User: Bacterial large ribosomal subunit protein bL25 presents greasy side chains among backbone groups and charges of both signs. A minibinder must cover the former while replacing the water that satisfies the rest.

Target: MAESTLNVFRRDDCGKGAARALRRREMIPAVFYGKGLETCSLSVDPKELKKALATEAGLNTLIRLHGDGPFDDKVVIVKDIQRNALSRQFLHADFQAIDLTKKAILLVPVKLVGKAVGEKSGGILQVIVKELEIRCLPSEVPPFIEINVAPLEIGDSIHVADIVFPSGVESTHEENFAVVSVAAPAKEEVEGEQEAGAAATEGAAEAKTGD

Starting binder: GEYRRLAYSLVRALRRMRDEYRIRGIRVRFYRVEGRVLVVFYIRSYLFDPDDEEEYRRFRRDVRRVAEREYRRLRRAGLVREPFNPVVQVRFLR

Computed backbone of the complex, before any changes:
Amino acid sequence: MAESTLNVFRRDDCGKGAARALRRREMIPAVFYGKGLETCSLSVDPKELKKALATEAGLNTLIRLHGDGPFDDKVVIVKDIQRNALSRQFLHADFQAIDLTKKAILLVPVKLVGKAVGEKSGGILQVIVKELEIRCLPSEVPPFIEINVAPLEIGDSIHVADIVFPSGVESTHEENFAVVSVAAPAKEEVEGEQEAGAAATEGAAEAKTGD
Amino acid sequence: GEYRRLAYSLVRALRRMRDEYRIRGIRVRFYRVEGRVLVVFYIRSYLFDPDDEEEYRRFRRDVRRVAEREYRRLRRAGLVREPFNPVVQVRFLR
């Protein structure tokens, strides 16, 4: 369990101009919300936010907010965080109050262990899913889900059903989708033209269209 | 190639959902897995409430429906080849 504390301050102004003024003072705008709770506009010190997220849980870190408002002593998760593309400084954060007594859907990183046999044979390891959606109590979220790729040969894959989840953690996925695979080198084997495009087996080529 | 055009078309089709679901980004990638081609959509959205599984499931279903509909449209229009029979996966990113 990774829990941090973070001081935040209520702000009553809104809009782009107010957010810009806050960033000039080295504070950033944030929002607090939750089921059955009053939505509040906040300001937060980005340096303190960075420290609060510097845990094994990363973005799944449970953060206890402190301040003068309905958010005081509430446990939140960072639902979204915006960064400047060049400086990587935080620009905005969304804090969602989370009910520690109920299981929630959380994204947890995949950690690959071992070196695939197929890679030694010239195959290409394709990491299709880097984070898994899981259901668990927020206080019991694992920092990652381990997947041993060592036995994978060229042509083999690991699907979500093949993964052994820690106690208290459930997969939320209705489909048995592929998580990692080992592909033959990207040349040939294409029946028709599709395989030429599948050369994006590193997963990058077509991904540049995420606009 | 053909996959790049397909990816661009699929991303455009899903952009219709941006305002409704506050989608920030859409990526499409293609993988060769077990002799088939996977089409994987990676989507960032602000809308998710981790405590509301039904909202989350509904969002996933809507995204998949749109992606599959667009793929069928492109196939019917001859913009993707018939032997290309992908398996569609939808993955959400924070």
């Amino acid at each position: 369990m990774a829990e941090s504390t973070l001081n935040v301050f209520r702000r009553d102004d809104c809009g782009k101009g107010a957010a810009r003024a806050l960033r000039r003072r080295e504070m950033i705008p944030a929002v607090f919300y939750g089921k059955g709770l009053e939505t509040c506009s906040l300001s937060v010190d980005p340096k303190e936010l960075k420290k609060a997220l510097a845990t094994e849980a990363g973005l799944n870190t449970l953060i206890r907010l402190h301040g003068d408002g309905p958010f005081d002593d509430k446990v939140v998760i960072v639902k979204d965080i915006q960064r400047n593309a060049l400086s990587r400084q935080f620009l905005h954060a969304d804090f969602q109050a989370i009910d520690l007594t109920k299981k929630a859907i959380l994204l947890v990183p995949v950690k690959l262990v071992g070196k695939a046999v197929g890679e030694k044979s010239g195959g290409i390891l394709q990491v299709i899913v880097k984070e898994l959606e899981i259901r668990c109590l927020p206080s019991e979220v694992p920092p990652f889900i381990e997947i041993n790729v060592a036995p994978l040969e060229i042509g083999d894959s690991i699907h979500v059903a093949d993964i052994v989840f820690p106690s208290g953690v459930e997969s939320t996925h209705e489909e048995n989708f592929a998580v990692v695979s080992v592909a033959a080198p990207a040349k040939e084997e294409v029946e028709g033209e599709q395989e030429a495009g599948a050369a994006a087996t590193e997963g990058a080529a077509e991904a540049k269209t995420g606009d | 190639g053909e996959y790049r055009r397909l990816a661009y078309s699929l991303v455009r089709a899903l952009r219709r959902m941006r305002d409704e679901y506050r989608i920030r980004g859409i990526r499409v990638r293609f993988y060769r897995v077990e002799g088939r081609v996977l089409v994987v959509f990676y989507i960032r959205s602000y809308l998710f409430d981790p405590d509301d599984e039904e909202e989350y499931r509904r969002f996933r279903r809507d995204v998949r429906r749109v992606a599959e509909r667009e793929y069928r449209r492109l196939r019917r229009a001859g913009l993707v080849r018939e032997p290309f029979n992908p398996v569609v996966q939808v993955r959400f990113l924070r």

Model: Every structure and binding effect here is inferred by computation, not observed.

User: Does editing the binder with Y31H in strand 1 and Y46F in a loop weaken or strengthen association?

Model: The prediction is that it weakens it. Originally, binder Tyr31 rests against target Gln126 and Ile128, and binder Tyr46 hydrogen-bonds to target Asp80. Histidine is smaller and phenylalanine lacks the hydroxyl, so either could matter, but the variant cannot be placed reliably.

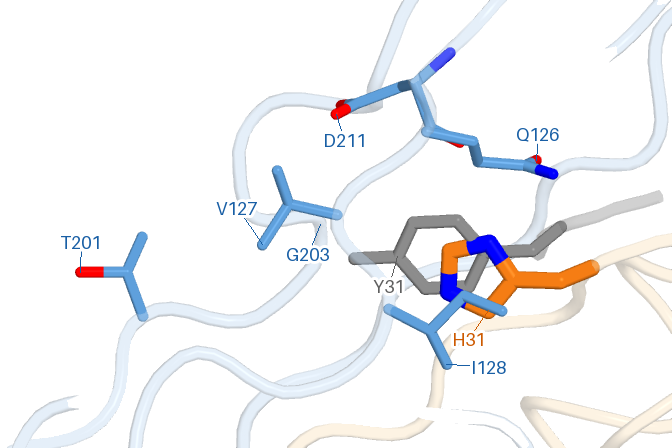
Y31H near target Gln126 and Ile128, with the old side chain gray, the new orange and target residues blue. Here and below, any dashes link polar atoms that lie close in one sampled model; the text goes by what most predictions agree on, which may be fewer bonds.

User: Does E2K, in helix 1, bind more or less avidly?

Model: Less avidly, by prediction. Binder Glu2 has no lasting contact and the variant's placement is uncertain, so contacts leave this unexplained.

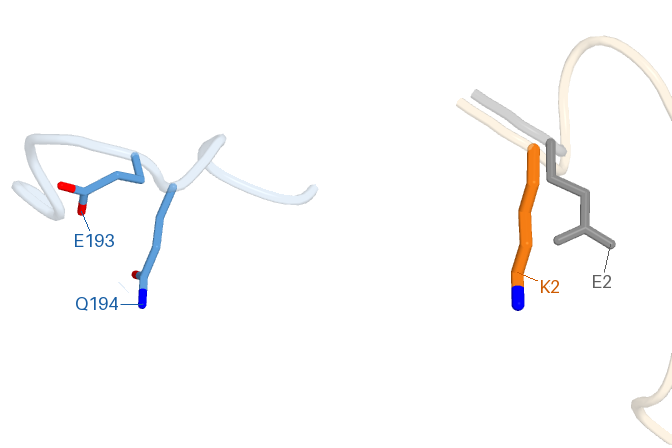
E2K with target Glu193 and Gln194.

User: Is R4N, R24L and E53D likely to gain or lose affinity?

Model: It is predicted to lose affinity. Only Glu53, in binder helix 2, starts with steady contacts, touching target Ile105 and salt-bridging Arg135. Aspartate may be too short, though no dependable complex emerges to check.

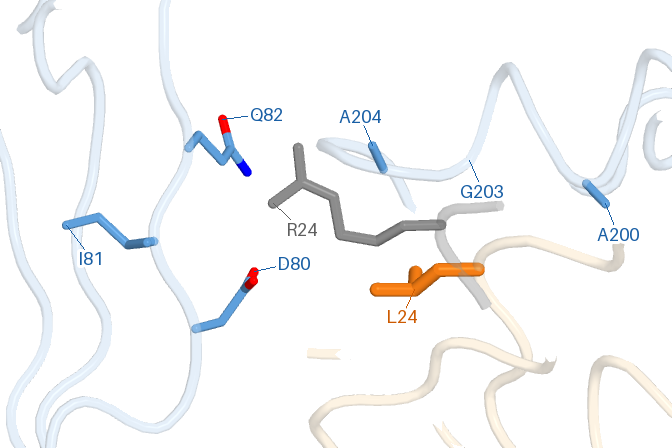
R24L with target Asp80, Ile81 and Gln82.

User: Before I order R29F, R32Q and R64E, does that hurt binding?

Model: Yes, predicted binding suffers greatly. In binder strand 1, Arg29 grazes the target's tail and Arg32 makes a backbone hydrogen bond to target Gln126. Binder Arg64 salt-bridges target Glu175, so reversing its charge could cause repulsion, but the variant's docking is unresolved.

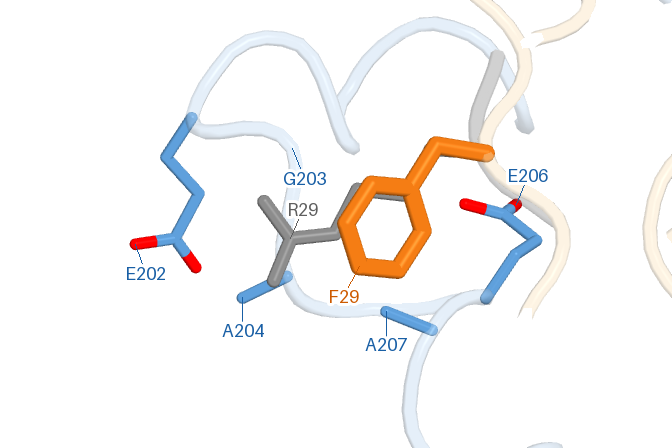
R29F, overlaid on the earlier pose, with target Glu206 and Ala207.

User: Is V33P, E34D and Q89F a better binder than the current lead?

Model: No, a poorer one in the model, with no trustworthy placement. Binder Val33, Glu34 and Gln89 originally meet target Ser181, Ser157 and Phe177, respectively. Proline might distort strand 1, and aspartate might fall short of its hydrogen-bond partner.

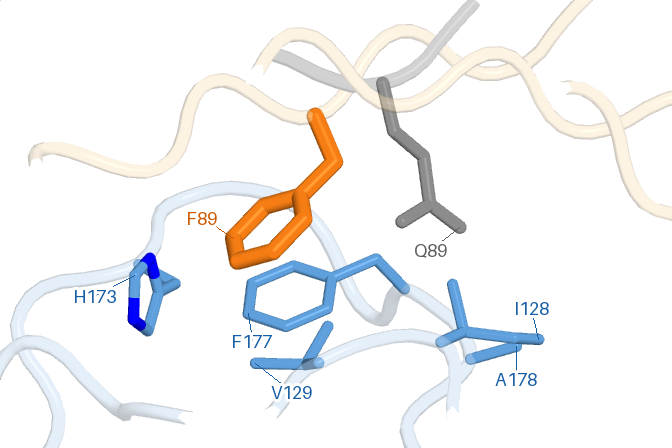
Q89F, overlaid on the earlier pose, with target Val129, His173 and Phe177.

User: Does the loop edit D51Q weaken or strengthen association?

Model: It is predicted to strengthen it, and becomes the current lead. Binder Asp51 hydrogen-bonds to the backbone of target Asp99. As the binder repositions, Gln51 keeps that bond, adds one to target Lys102's backbone, and nestles against Ile98, Asp99 and Ala104. A longer, neutral amide that can donate hydrogen bonds probably suits this loop better.

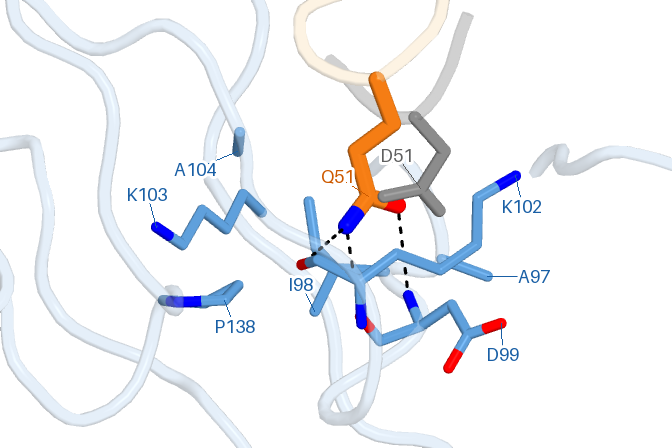
D51Q with target Ile98, Asp99, Lys102 and Ala104.

User: Does R24A with Q89F bind more or less avidly?

Model: Far less avidly, as computed. In the current lead, Arg24 of strand 1 salt-bridges target Asp80, which alanine cannot do. Binder Phe89 extends its contact from target Phe177 to Val129 and His173, but the complex rearranges and binder Phe48 and Pro50 lose backbone hydrogen bonds. Extra hydrophobic contact may not repay that disruption.

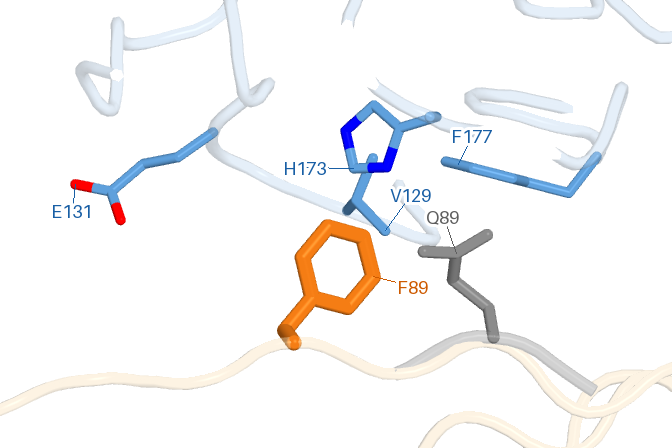
Q89F, with the old binder overlaid on the new pose, near target Val129, His173 and Phe177.

User: Should Y46R with R91Q gain or lose affinity?

Model: It is expected to gain, and both edits carry forward. Binder Tyr46 now only skims the target, whereas Arg46 salt-bridges target Asp80. In strand 3, Gln91 keeps target Val129 but gives up the His173 and Phe177 contacts of arginine. Charge pairing may help, although the binder also moves and neither edit is isolated.

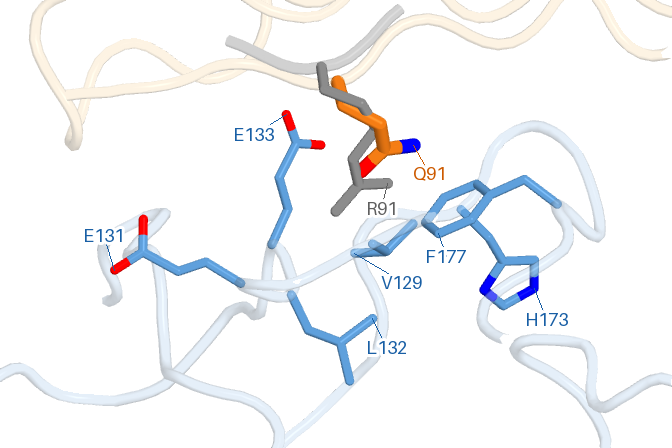
R91Q with target Val129, His173 and Phe177.

User: Would V11R, R15E and L47A hurt binding?

Model: No, they help in the prediction, giving a new current lead. In helix 1, replacing Val11 removes a contact with target Ala205, and none of the new residues touches the target consistently. Binder Arg46 gains packing against target Asp80, but the contacts explain little.

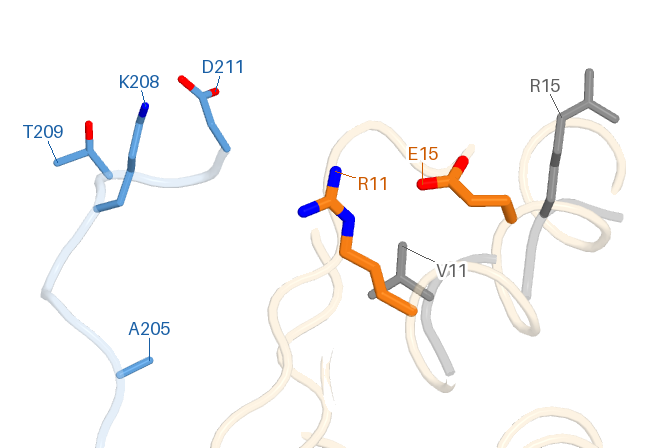
V11R and R15E with target Ala205, Lys208 and Asp211.

User: Does R29E, R57E and F92Y make a better binder?

Model: No, a poorer one, computationally. In helix 2, Arg57 lies near the like-charged target Arg135 but salt-bridges Glu174; Glu57 instead sits unfavorably near that glutamate. Binder positions 29 and 92 are peripheral. The binder also slides, and its Arg94 loses a bridge to target Glu131.

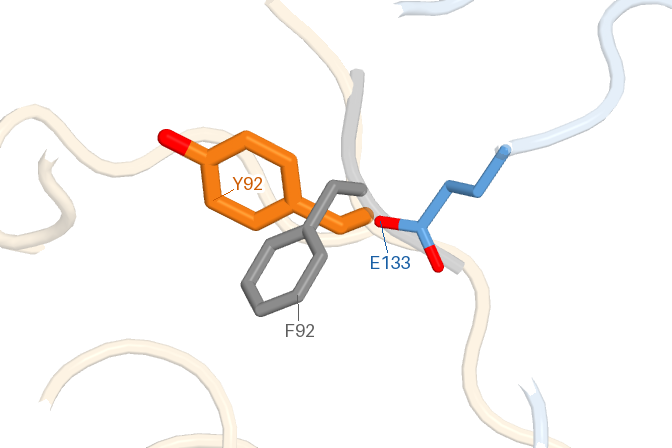
F92Y with target Glu133.

User: Does E2R, R57E and P86D weaken or strengthen association?

Model: It strengthens the modelled association and becomes the current lead. Here binder Glu57 salt-bridges target Arg135, turning repulsion into attraction, while positions 2 and 86 remain without steady partners. Since R57E also appears in the previous variant, its value seems to depend on accompanying edits and how the binder sits.

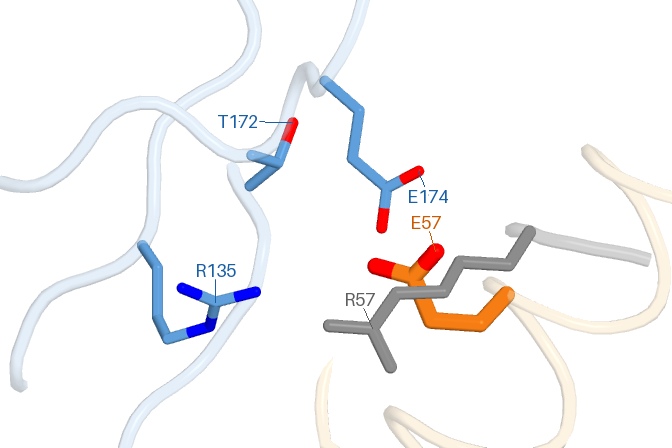
R57E with target Arg135, Thr172 and Glu174.

User: Does R32N, R46Y and N85F bind more or less avidly?

Model: About equally, by prediction, so the current lead stays. Binder Asn32 keeps the backbone bond to target Gln126 but loses Ser181 and Glu189. Binder Tyr46 touches target Asp80 without a salt bridge, and Phe85 leans more fully on target Glu175. Gains and losses may cancel.

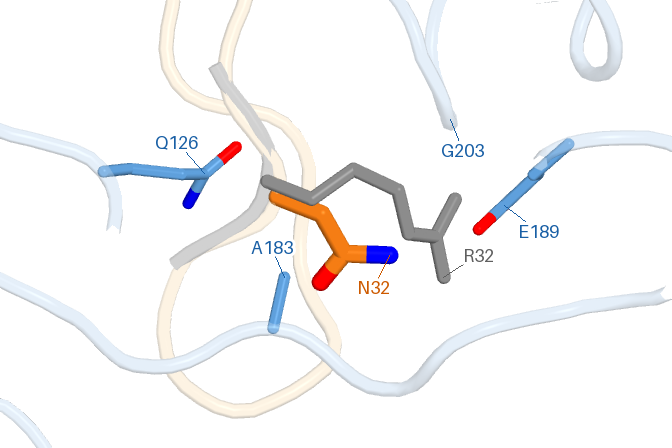
R32N with target Gln126, Ala183 and Glu189.

User: Is R46M, Y56S and L93Q likely to gain or lose affinity?

Model: Neither; predicted affinity holds, and the edits are not kept. Binder Met46 loses its bonds to target Lys79 and Asp80, Ser56 abandons tyrosine's contacts with target Ile105 and Glu133, and position 93 stays marginal. New packing elsewhere may compensate, but those lost contacts look dispensable.

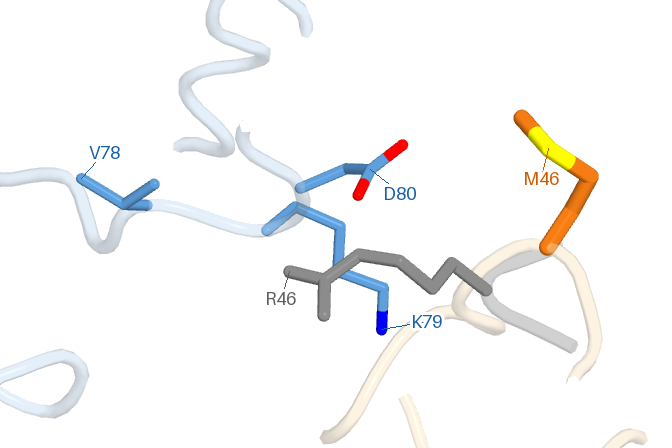
R46M with target Val78, Lys79 and Asp80.

User: Before I order V33Y, Q51D and Q89R, does that combination hurt binding?

Model: Yes, severely in the model. Binder Asp51 keeps only its bond to target Asp99's backbone, undoing the earlier gain. Binder Arg89 bridges to target Glu175 but loses the hydrogen bond to Ala178's backbone, while Tyr33 leaves target Ser181 for His159 and Ala178. The reversion plausibly contributes, without necessarily explaining the whole drop.

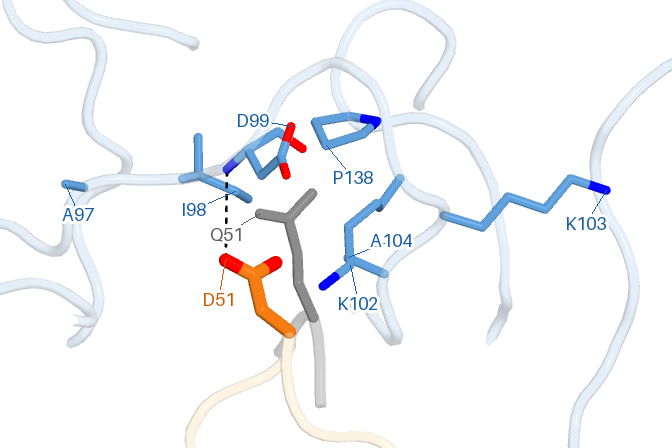
Q51D with target Ile98, Asp99, Lys102 and Ala104.

User: Is R24K, Y42S and Q91T a better binder than the current lead?

Model: No, they are predicted to be on par. Binder Lys24 loses the bridge to target Asp80, Ser42 in strand 2 loses the bond to target Ile128's backbone, and Thr91 keeps target Phe177 but not Val129. The lost bridge alone therefore seems unlikely to explain the large drop in the R24A variant.

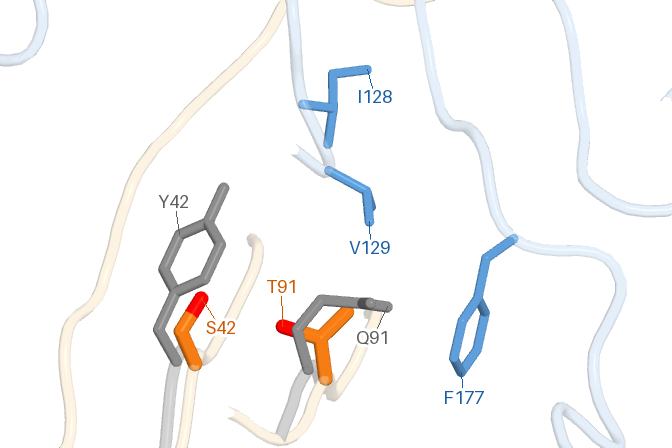
Q91T and Y42S with target Ile128, Val129 and Phe177.

User: Which design is best overall, and what does this target want?

Model: The best carries E2R, V11R, R15E, Y46R, L47A, D51Q, R57E, P86D and R91Q. It is predicted to bind far better than the start, with a confidently modelled interface.

Final binder: GRYRRLAYSLRRALERMRDEYRIRGIRVRFYRVEGRVLVVFYIRSRAFDPQDEEEYERFRRDVRRVAEREYRRLRRAGLVREPFNDVVQVQFLR

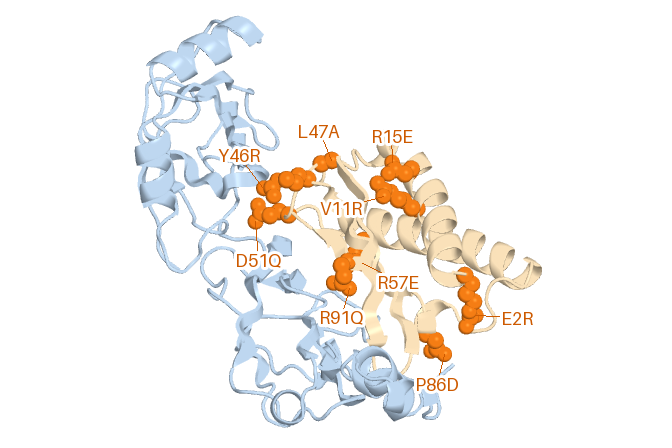
The final complex, with the target pale blue, the binder pale orange and changed side chains as orange spheres.

The predictions most clearly favor a long, neutral amide at binder position 51, facing the target loop around Asp99. Beside it, binder Phe48 and Pro50 supply backbone hydrogen bonds. Helix 2 favors complementary charges: Glu53 and, depending on context, Glu57 toward target Arg135, with Arg60 and Arg64 toward target Glu133 and Glu175.

Binder Tyr31 and Val40 provide hydrophobic cover for target Ile128, small Val33 fits against target Ser181, and Gln89 touches target Phe177 while bonding to nearby backbone. Binder positions 24, 42, 46 and 56 make contacts but tolerate some substitutions.

The predictions argue against aspartate at 51. Less firmly, because other edits accompany them, they disfavor aspartate at 53, an acid at 64, proline or tyrosine at 33, and phenylalanine or arginine at 89.